Mutating a minibinder against a DUF302 domain-containing protein

The starting design is a 72-residue minibinder with three helices, set against a DUF302 domain-containing protein from Alphaproteobacteria. Nothing here is measured: all structures and effects on binding come from a model.

Target: MKKALAFCAAMMATATAASAQHAITFPFDGSFEDATFAVENAIINRGLVIDYTSHVGEMLNRTAEDVGAGDAEPIFDNADIYLFCSAAMSRRVMEADPMNIVHCPYSIFVMEMDGQVLLGHRDYPDGPMQEVEAVLDAIILEARGQ

Starting design: SNEEFLKEFREEAEEILEKAKKELSKGEFYKVFREVLAEYDEFVDYFKKRGMKEVAKELVKQANELLEEFIQ

Backbone model:
């Protein structure tokens, strides 16, 4: 019942994850470029390998005219998705249930829109995938704490 | 002091996680772990916004050490 406990209770409402349908997002205080650098480093610092980076924001903006949306406002100012796996975690979750293949590869996105930069990931089901989601939360925590 | 806060915060987190690991299924344990990480995230954000970057960095370090200790 120390100052730390009272301090924790008083401050629990300050920086919460936002849950939108199937996604969990966190605000990032900094530029999009700072956020992508922070996320990349947090992934790499854990010994994880980024298998692919999807530049989805650039792709959507580049292809807008091809799909008849040339006059539309951009959906994102910027958006990147980092895709990675972990051999150990992937083996554990698929040994528990092979259908967890549907949740791979793991990903974290960084998006910039409406003057805000957000980091986020999927909201995984209860059960074995909670191990993976804990690692995703830790990556985002480290990126936000740079 | 900041050092007292950091020590007590870590001790509370470890107590919660040790109890959860003993009492809960693996999946439920990881959900509790994620709640502990959410607490770390809130304080990292709080201290960063107040310019106390070294306290925030130490909280990140604690979270990573807890992950290494309890996950795997």
């Amino acid at each position: 019942m120390k100052k730390a406990l009272a301090f924790c209770a008083a401050m629990m409402a300050t920086a919460t994850a936002a849950s939108a349908q199937h996604a969990i997002t966190f605000p990032f205080d900094g530029s999009f470029e700072d956020a992508t650098f922070a996320v990349e480093n947090a992934i790499i610092n854990r010994g994880l390998v980024i298998d692919y980076t999807s530049h989805v924001g650039e792709m959507l903006n580049r292809t807008a005219e091809d799909v008849g949306a040339g006059d539309a406002e951009p959906i994102f100012d910027n958006a990147d998705i980092y895709l990675f796996c972990s051999a150990a975690m992937s083996r554990r979750v698929m040994e528990a249930d092979p259908m967890n293949i549907v949740h791979c590869p793991y990903s974290i996105f960084v998006m910039e829109m409406d003057g805000q930069v957000l980091l986020g990931h999927r909201d995984y089901p209860d059960g074995p995938m909670q191990e993976v989601e804990a690692v995703l939360d830790a990556i985002i925590l480290e990126a936000r704490g740079q | 002091s900041n050092e007292e806060f950091l020590k007590e915060f870590r001790e509370e987190a470890e107590e919660i996680l040790e109890k959860a690991k003993k009492e809960l299924s693996k999946g439920e344990f990881y959900k509790v772990f994620r709640e502990v990480l959410a607490e770390y995230d809130e304080f990292v954000d709080y201290f960063k916004k107040r310019g106390m970057k070294e306290v925030a960095k130490e909280l990140v370090k604690q979270a990573n050490e807890l992950l290494e200790e309890f996950i795997q």

Binder helices 2 and 3 lie along the target's C-terminal helix. At one end, binder Tyr30, Lys31 and Arg34 meet a polar stretch from target Asp126 to Asp137. Further along, binder Leu37, Val60 and Ala63 cover a nonpolar patch formed by target Ala134, Ala138 and Leu141, while binder Asp41 and Asn64 make polar bonds at its edges. Binder Glu8, Phe43 and Tyr46 touch the target's N-terminal segment. The starting design is the first running best.

Design 1. Grafting E8W and Y30H onto the running best loosens its predicted grip on the target. In binder helix 1, Trp8 trades the glutamate's contact with target Lys2 for Met1, Ala4 and Leu5. In helix 2, His30 lies against target Gln130 and Glu131 as the tyrosine does. The smaller ring may cover them less well, but the contacts do not single out either mutation.

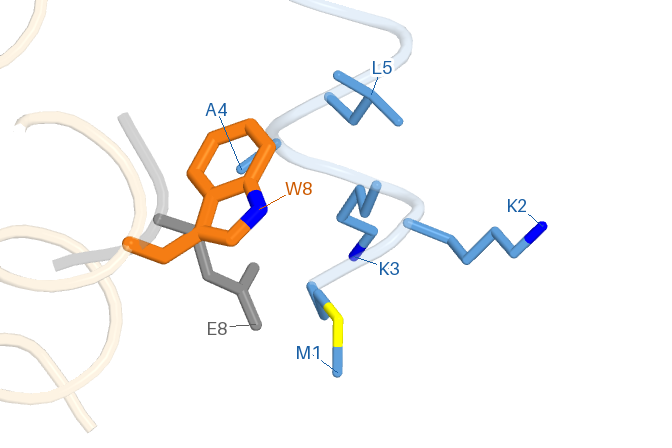
E8W beside target Met1 to Leu5, with the old side chain in gray, the new one in orange and target residues in blue. Only one of the repeated predictions is pictured each time, with dashes for its possible hydrogen bonds; the discussion ignores those that don't recur across predictions.

Design 2. With R34F and Q72N, the modelled complex seems far more loosely bound, and the binder has no reliable placement. Binder Arg34 normally hydrogen-bonds to target Gln130 and forms salt bridges with Glu133 and Asp137, none of which phenylalanine can do. The binder's terminal Gln72 only grazes the target, so losing the arginine is the likelier cause.

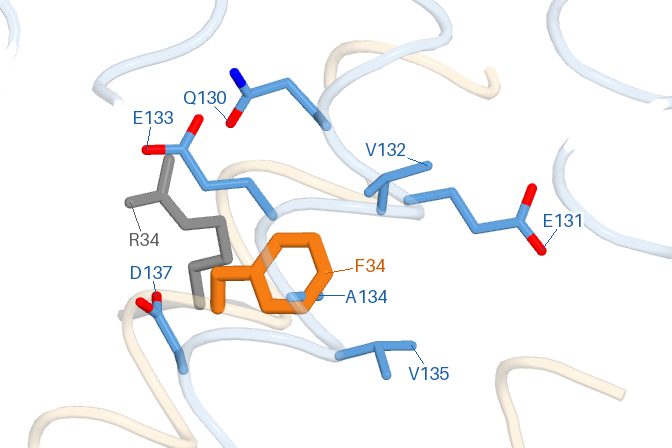
R34F, laid onto the earlier pose, near target Gln130, Glu133, Ala134 and Asp137.

Design 3. In the E12A and Y46V variant, predicted recognition of the target is much poorer, with no dependable pose. Binder Glu12 only brushes target Leu5, whereas binder Tyr46 in helix 2 rests on target Met11. Valine has less reach and favors helices less than tyrosine, which may matter, though the two mutations cannot be separated.

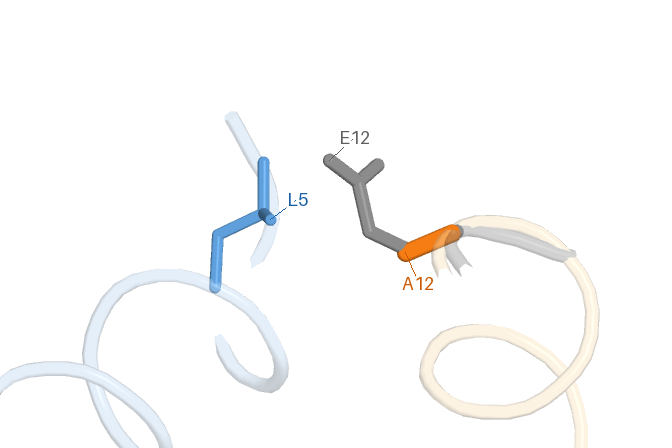
E12A, laid onto the earlier pose, near target Leu5.

Design 4. For F5I with Y30E, the direction of predicted binding is sharply downward. The model cannot place the binder with confidence. Binder Phe5 has no lasting target contact, though it may support the fold. Y30E replaces the ring lying on target Gln130 and Glu131 with a carboxylate, which this acidic region could repel.

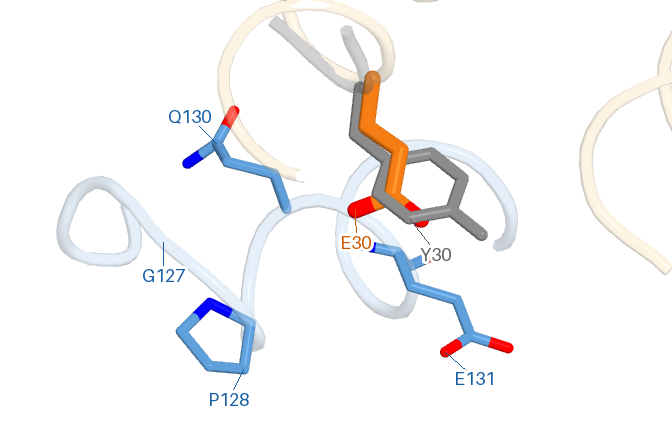
Y30E near target Gly127, Pro128, Gln130 and Glu131.

Design 5. Scoring F47M suggests poorer predicted binding to the target. Neither phenylalanine nor methionine at this position in binder helix 2 touches the target consistently, so the contacts offer no explanation. The ring may help pack the binder itself.

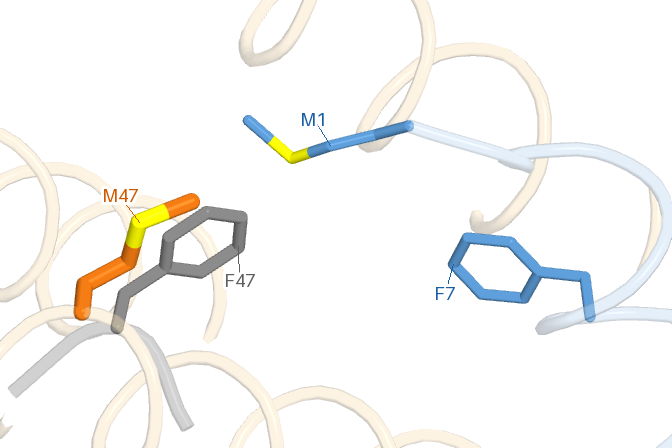
F47M with target Met1 and Phe7.

Design 6. The V60W variant's affinity is estimated to be far lower than that of the running best, and no trustworthy pose emerges. Binder Val60, in helix 3, sits against target Leu141 and Glu142. An indole probably needs more room than these closely apposed helices allow.

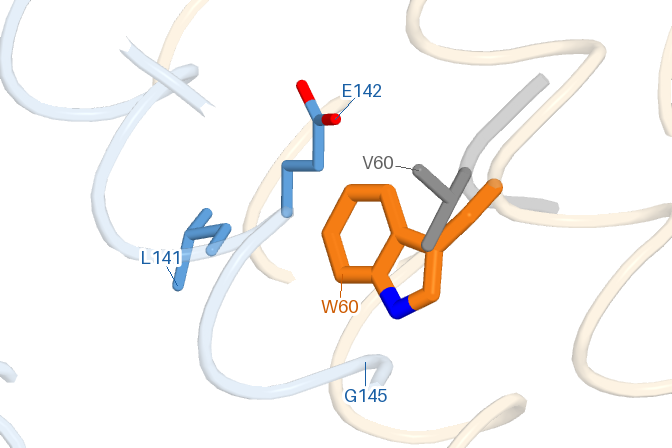
V60W near target Leu141, Glu142 and Gly145.

Design 7. Grafting E39Y and V60L onto the running best weakens its modelled hold on the target. Binder Tyr39 reaches target Cys8, where the glutamate has no regular partner. Binder Leu60 keeps target Leu141 but exchanges Glu142 for Gly145, and binder Asn64 loses its hydrogen bond to target Glu142. The longer leucine may disturb the seating of helix 3.

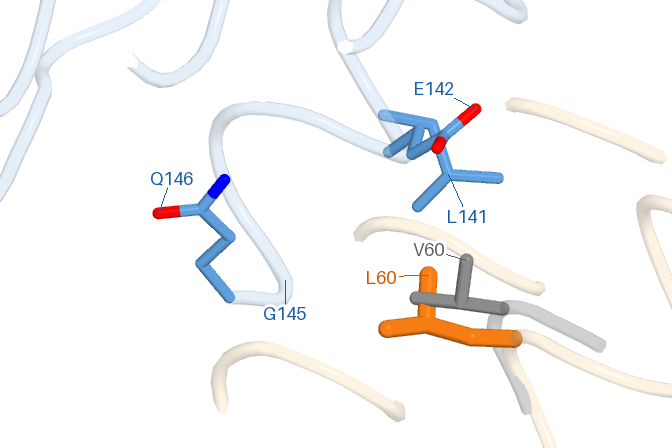
V60L near target Leu141, Glu142, Gly145 and Gln146.

Design 8. With N64M, the complex is predicted to be more tightly bound. Asn64 in binder helix 3 hydrogen-bonds to target Arg46 and Glu142. Methionine gives up those bonds, packs against both residues and also reaches target Ala138, while binder Leu37 gains contact with target Asp137. Charged side chains have nonpolar stems, and covering these along with an alanine appears to be worth more than the exposed hydrogen bonds. This design becomes the running best.

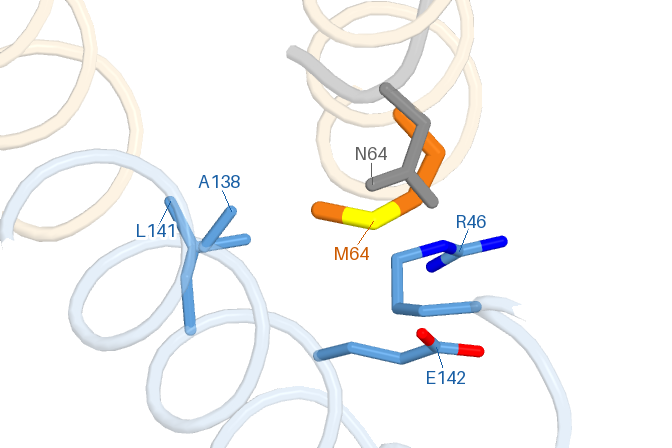
N64M among target Arg46, Ala138, Leu141 and Glu142.

Design 9. In the S1D and M64R variant, computed recognition is far poorer and the pose is uncertain. Binder Ser1 has no stable contact to lose. Binder Arg64 could in principle pair with target Glu142, but it also brings a positive charge toward target Arg46 and the patch that methionine covers, making it the more plausible cause.

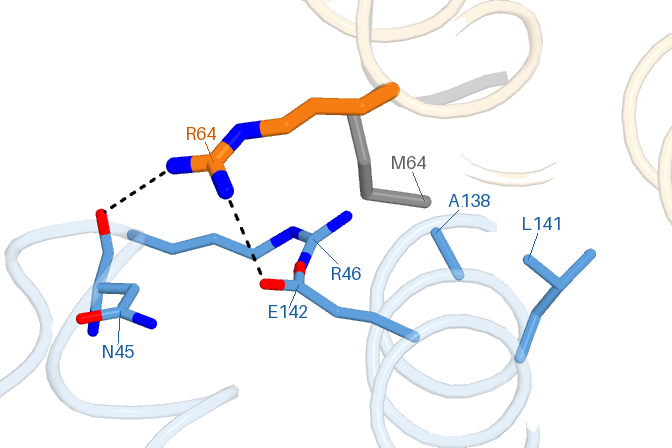
M64R near target Asn45, Arg46, Ala138 and Glu142.

Design 10. For Y30R with D41Y, predicted binding moves steeply downward, and the binder finds no convincing position. Both mutations alter contacts made by helix 2. Binder position 30 loses its ring against target Gln130 and Glu131, and position 41, beside target Leu141, loses the charge that pairs with target Arg144. Either could be responsible.

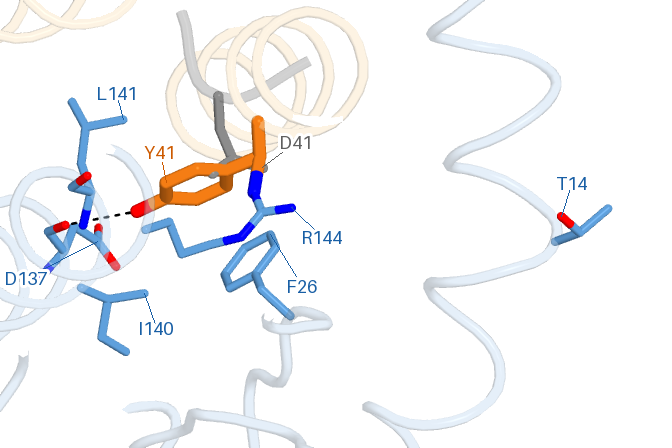
D41Y near target Phe26, Asp137, Leu141 and Arg144.

Design 11. Scoring F9L with M64N points to weaker predicted binding. Binder Leu9 picks up target Leu5, and binder Asn64 restores the hydrogen bonds to target Arg46 and Glu142 in place of methionine's packing. The pose shifts: helix 2 gains contacts with target Cys8, Met11 and Ala15, but binder Leu37 leaves target Leu141 and binder Gln72 loses a backbone hydrogen bond to target Arg92. The result agrees with design 8, although F9L may contribute.

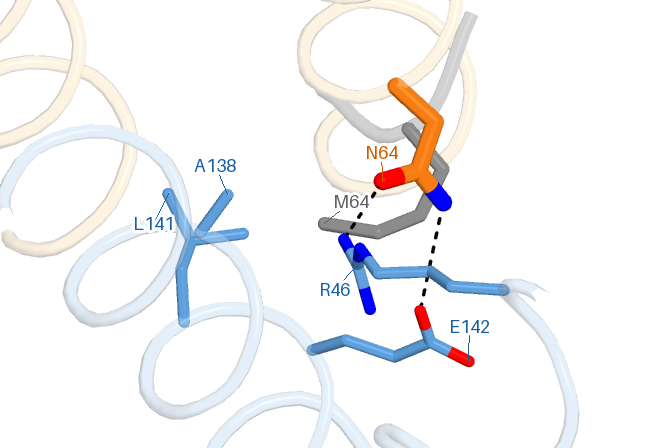
M64N among target Arg46, Ala138, Leu141 and Glu142.

Design 12. The affinity of the E39Y and D41W variant is estimated to be far below that of the running best. Binder Tyr39 packs against target Phe7, which the glutamate only skims. Binder Trp41 touches target Leu141 and Arg144 but cannot make the salt bridge. The binder moves, Leu37 loses target Leu141, and binder Lys48 loses target Gly145 and its hydrogen bond to the Gln146 backbone. The added bulk seems to displace helix 2.

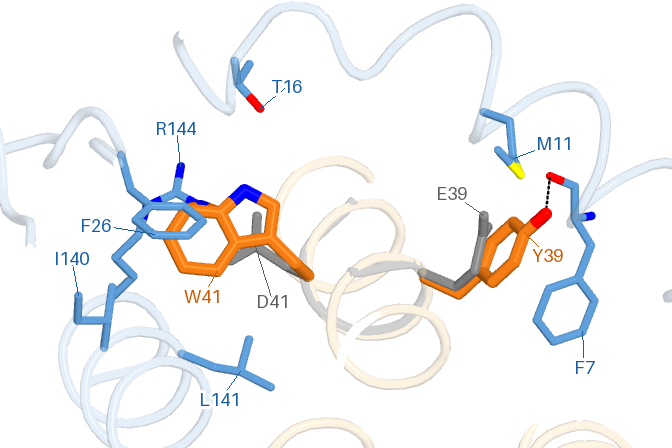
E39Y and D41W with target Phe7, Met11, Leu141 and Arg144.

Design 13. Grafting V60L alone onto the running best loosens its computed grip. Binder Leu60 keeps target Leu141 and Glu142 and adds Gly145, while binder Met64 and Leu67 gain target Leu141 and Arg46, respectively. However, binder Leu37 and Ala63 both come off target Leu141, and binder Lys48 loses its bond to the target Gln146 backbone. Together with design 6, this suggests that anything larger than valine disrupts the packing around it.

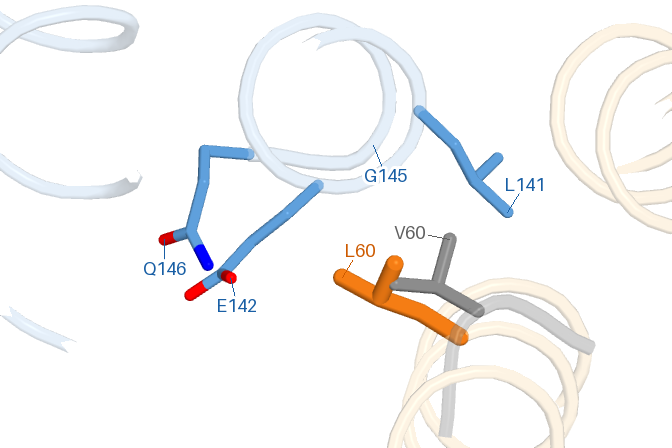
V60L beside target Leu141, Glu142, Gly145 and Gln146.

Design 14. With M52Q and I71V, the modelled complex seems more tightly bound. Binder position 52 lies in a loop and has no persistent target contact as either residue. Binder Val71, like the isoleucine, just grazes target Glu131 and Val135, and binder Gln72 loses its backbone hydrogen bond to target Arg92. These contacts do not account for the gain. Both mutations pass into the running best.

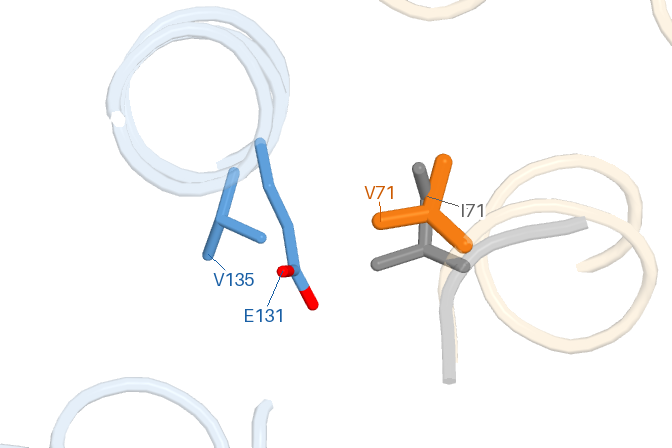
I71V near target Glu131 and Val135.

Design 15. In the R34E and E35P variant, predicted recognition is much poorer, and no reliable pose is found. Binder Glu34 reverses the charge facing target Glu133 and Asp137. Binder Glu35 has no steady partner on the target, but a proline there removes a backbone hydrogen-bond donor and could kink helix 2. Either mutation could suffice.

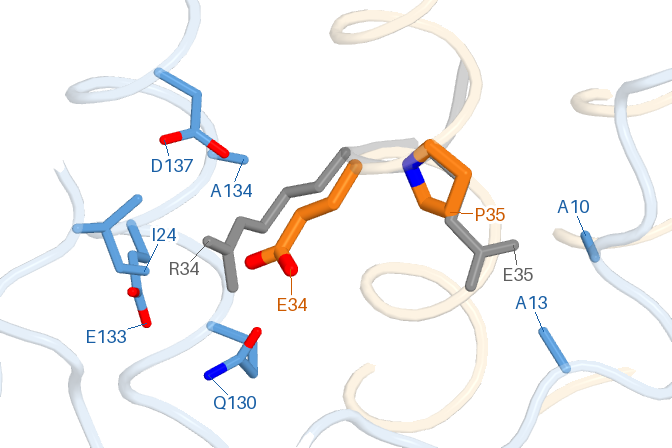
R34E and E35P, laid onto the earlier pose, with target Gln130, Glu133, Ala134 and Asp137.

Design 16. For K31T with A63V, the predicted direction is strongly downward. Binder Lys31 forms a salt bridge with target Asp126 and lies on Gln130; the short, neutral threonine loses the bridge and hardly reaches Gln130. Binder Val63 still meets target Leu141, but the pose shifts and binder Leu37 loses that residue. Both the missing charge and crowding by the valine are plausible causes.

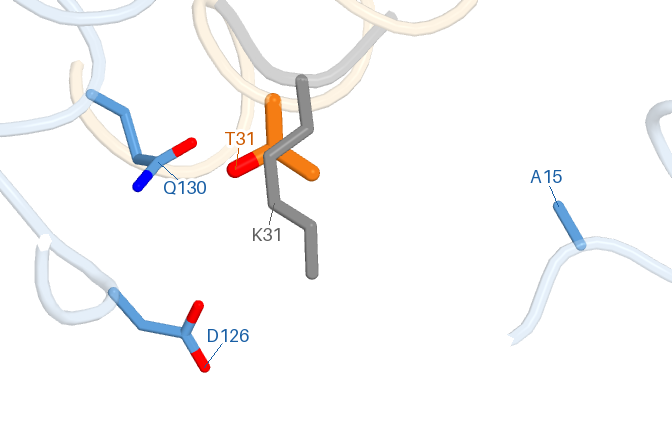
K31T near target Asp126 and Gln130.

Design 17. Scoring D41F suggests far poorer predicted binding. The binder's new ring spreads over target Phe26, Asp137, Ile140, Leu141 and Arg144, but the salt bridge to Arg144 is gone. Binder Leu37 and Val60 lose target Leu141, and binder Lys48 loses target Gly145. This single mutation supports one reading of designs 10 and 12: an aromatic at position 41 sacrifices a charge pair and crowds out its neighbors.

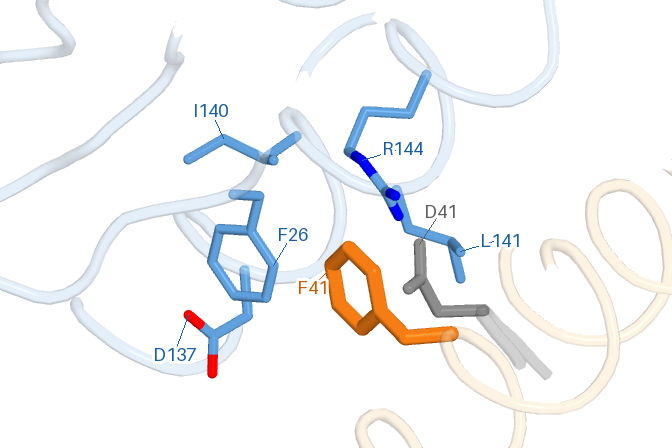
D41F among target Phe26, Asp137, Ile140, Leu141 and Arg144.

Design 18. The E12I and M64S variant's affinity is estimated to be much lower than that of the running best. Binder Ile12 loses the glutamate's faint contact with target Leu5. Binder Ser64 hydrogen-bonds to target Arg46 but no longer covers Ala138 or Glu142. As the pose shifts, binder Val71 gains target Glu131 and binder Leu67 leaves target Ala138. The loss of nonpolar packing at position 64 is again the likelier explanation.

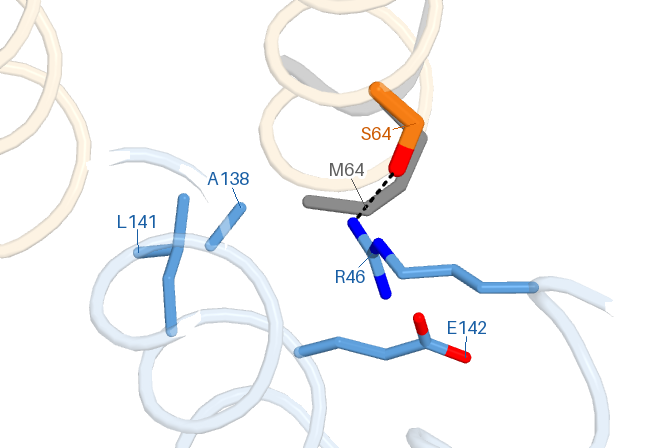
M64S near target Arg46, Ala138, Leu141 and Glu142.

Design 19. Grafting E39V and D45Q onto the running best improves its predicted grip. Binder Glu39 only brushes target Phe7 and Cys8, whereas Val39 nestles against Phe7, Ala10 and Met11, a nonpolar surface that should suit it better. Binder Asp45 by now scarcely reaches target Arg144; the longer Gln45 lies along it and hydrogen-bonds to its backbone. Either or both may supply the gain, and both are kept.

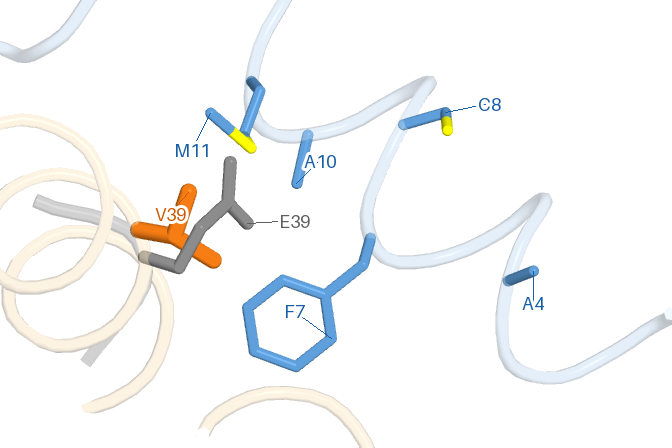
E39V with target Ala4, Phe7, Cys8, Ala10 and Met11.

Design 19 is the best overall. It carries E39V, D45Q, M52Q, N64M and I71V, and is predicted to bind far better than the starting design. In its confidently modelled interface, binder Phe9, Glu12, Ala13 and Ile16 join Val39 around target Phe7.

Final design: SNEEFLKEFREEAEEILEKAKKELSKGEFYKVFREVLAVYDEFVQYFKKRGQKEVAKELVKQAMELLEEFVQ

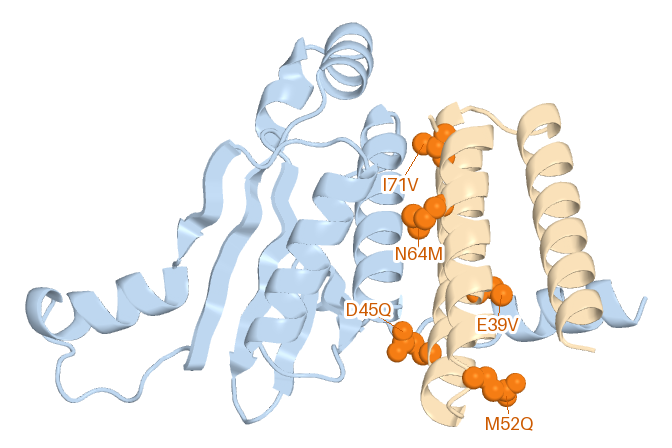
The final complex, with the target in pale blue, the binder in pale orange and side chains that differ from the start as orange spheres.

The predictions favor close, uncrowded packing on the target's C-terminal helix. Binder Leu37, Val60 and Ala63 share target Leu141, and Leu37 loses that contact in several weaker designs. Position 60 does best as valine. Position 64 does best with a long, flexible, nonpolar methionine across target Arg46, Ala138 and Glu142, with binder Leu67 alongside on target Val135 and Ala138.

Around this patch, the predictions favor complementary charges: binder Lys31 for target Asp126, binder Arg34 for target Glu133 and Asp137, and binder Asp41 for target Arg144. Binder Gln45 and Lys48 add hydrogen bonds to the backbone at the target's C-terminus, binder Tyr30 covers target Gln130 and Glu131, and a compact Val39 suits the target's nonpolar N-terminal helix. The evidence for positions 30, 31, 34, 39 and 45 comes only from paired mutations.

The clearest things to avoid, by these predictions, are an aromatic at binder position 41, extra bulk at 60 and methionine in place of Phe47. Polar residues at 64 and removal of the positive charges at 31 and 34 also look unfavorable. A larger side chain can touch more of this target and still lower predicted binding, apparently by pushing its neighbors out of place.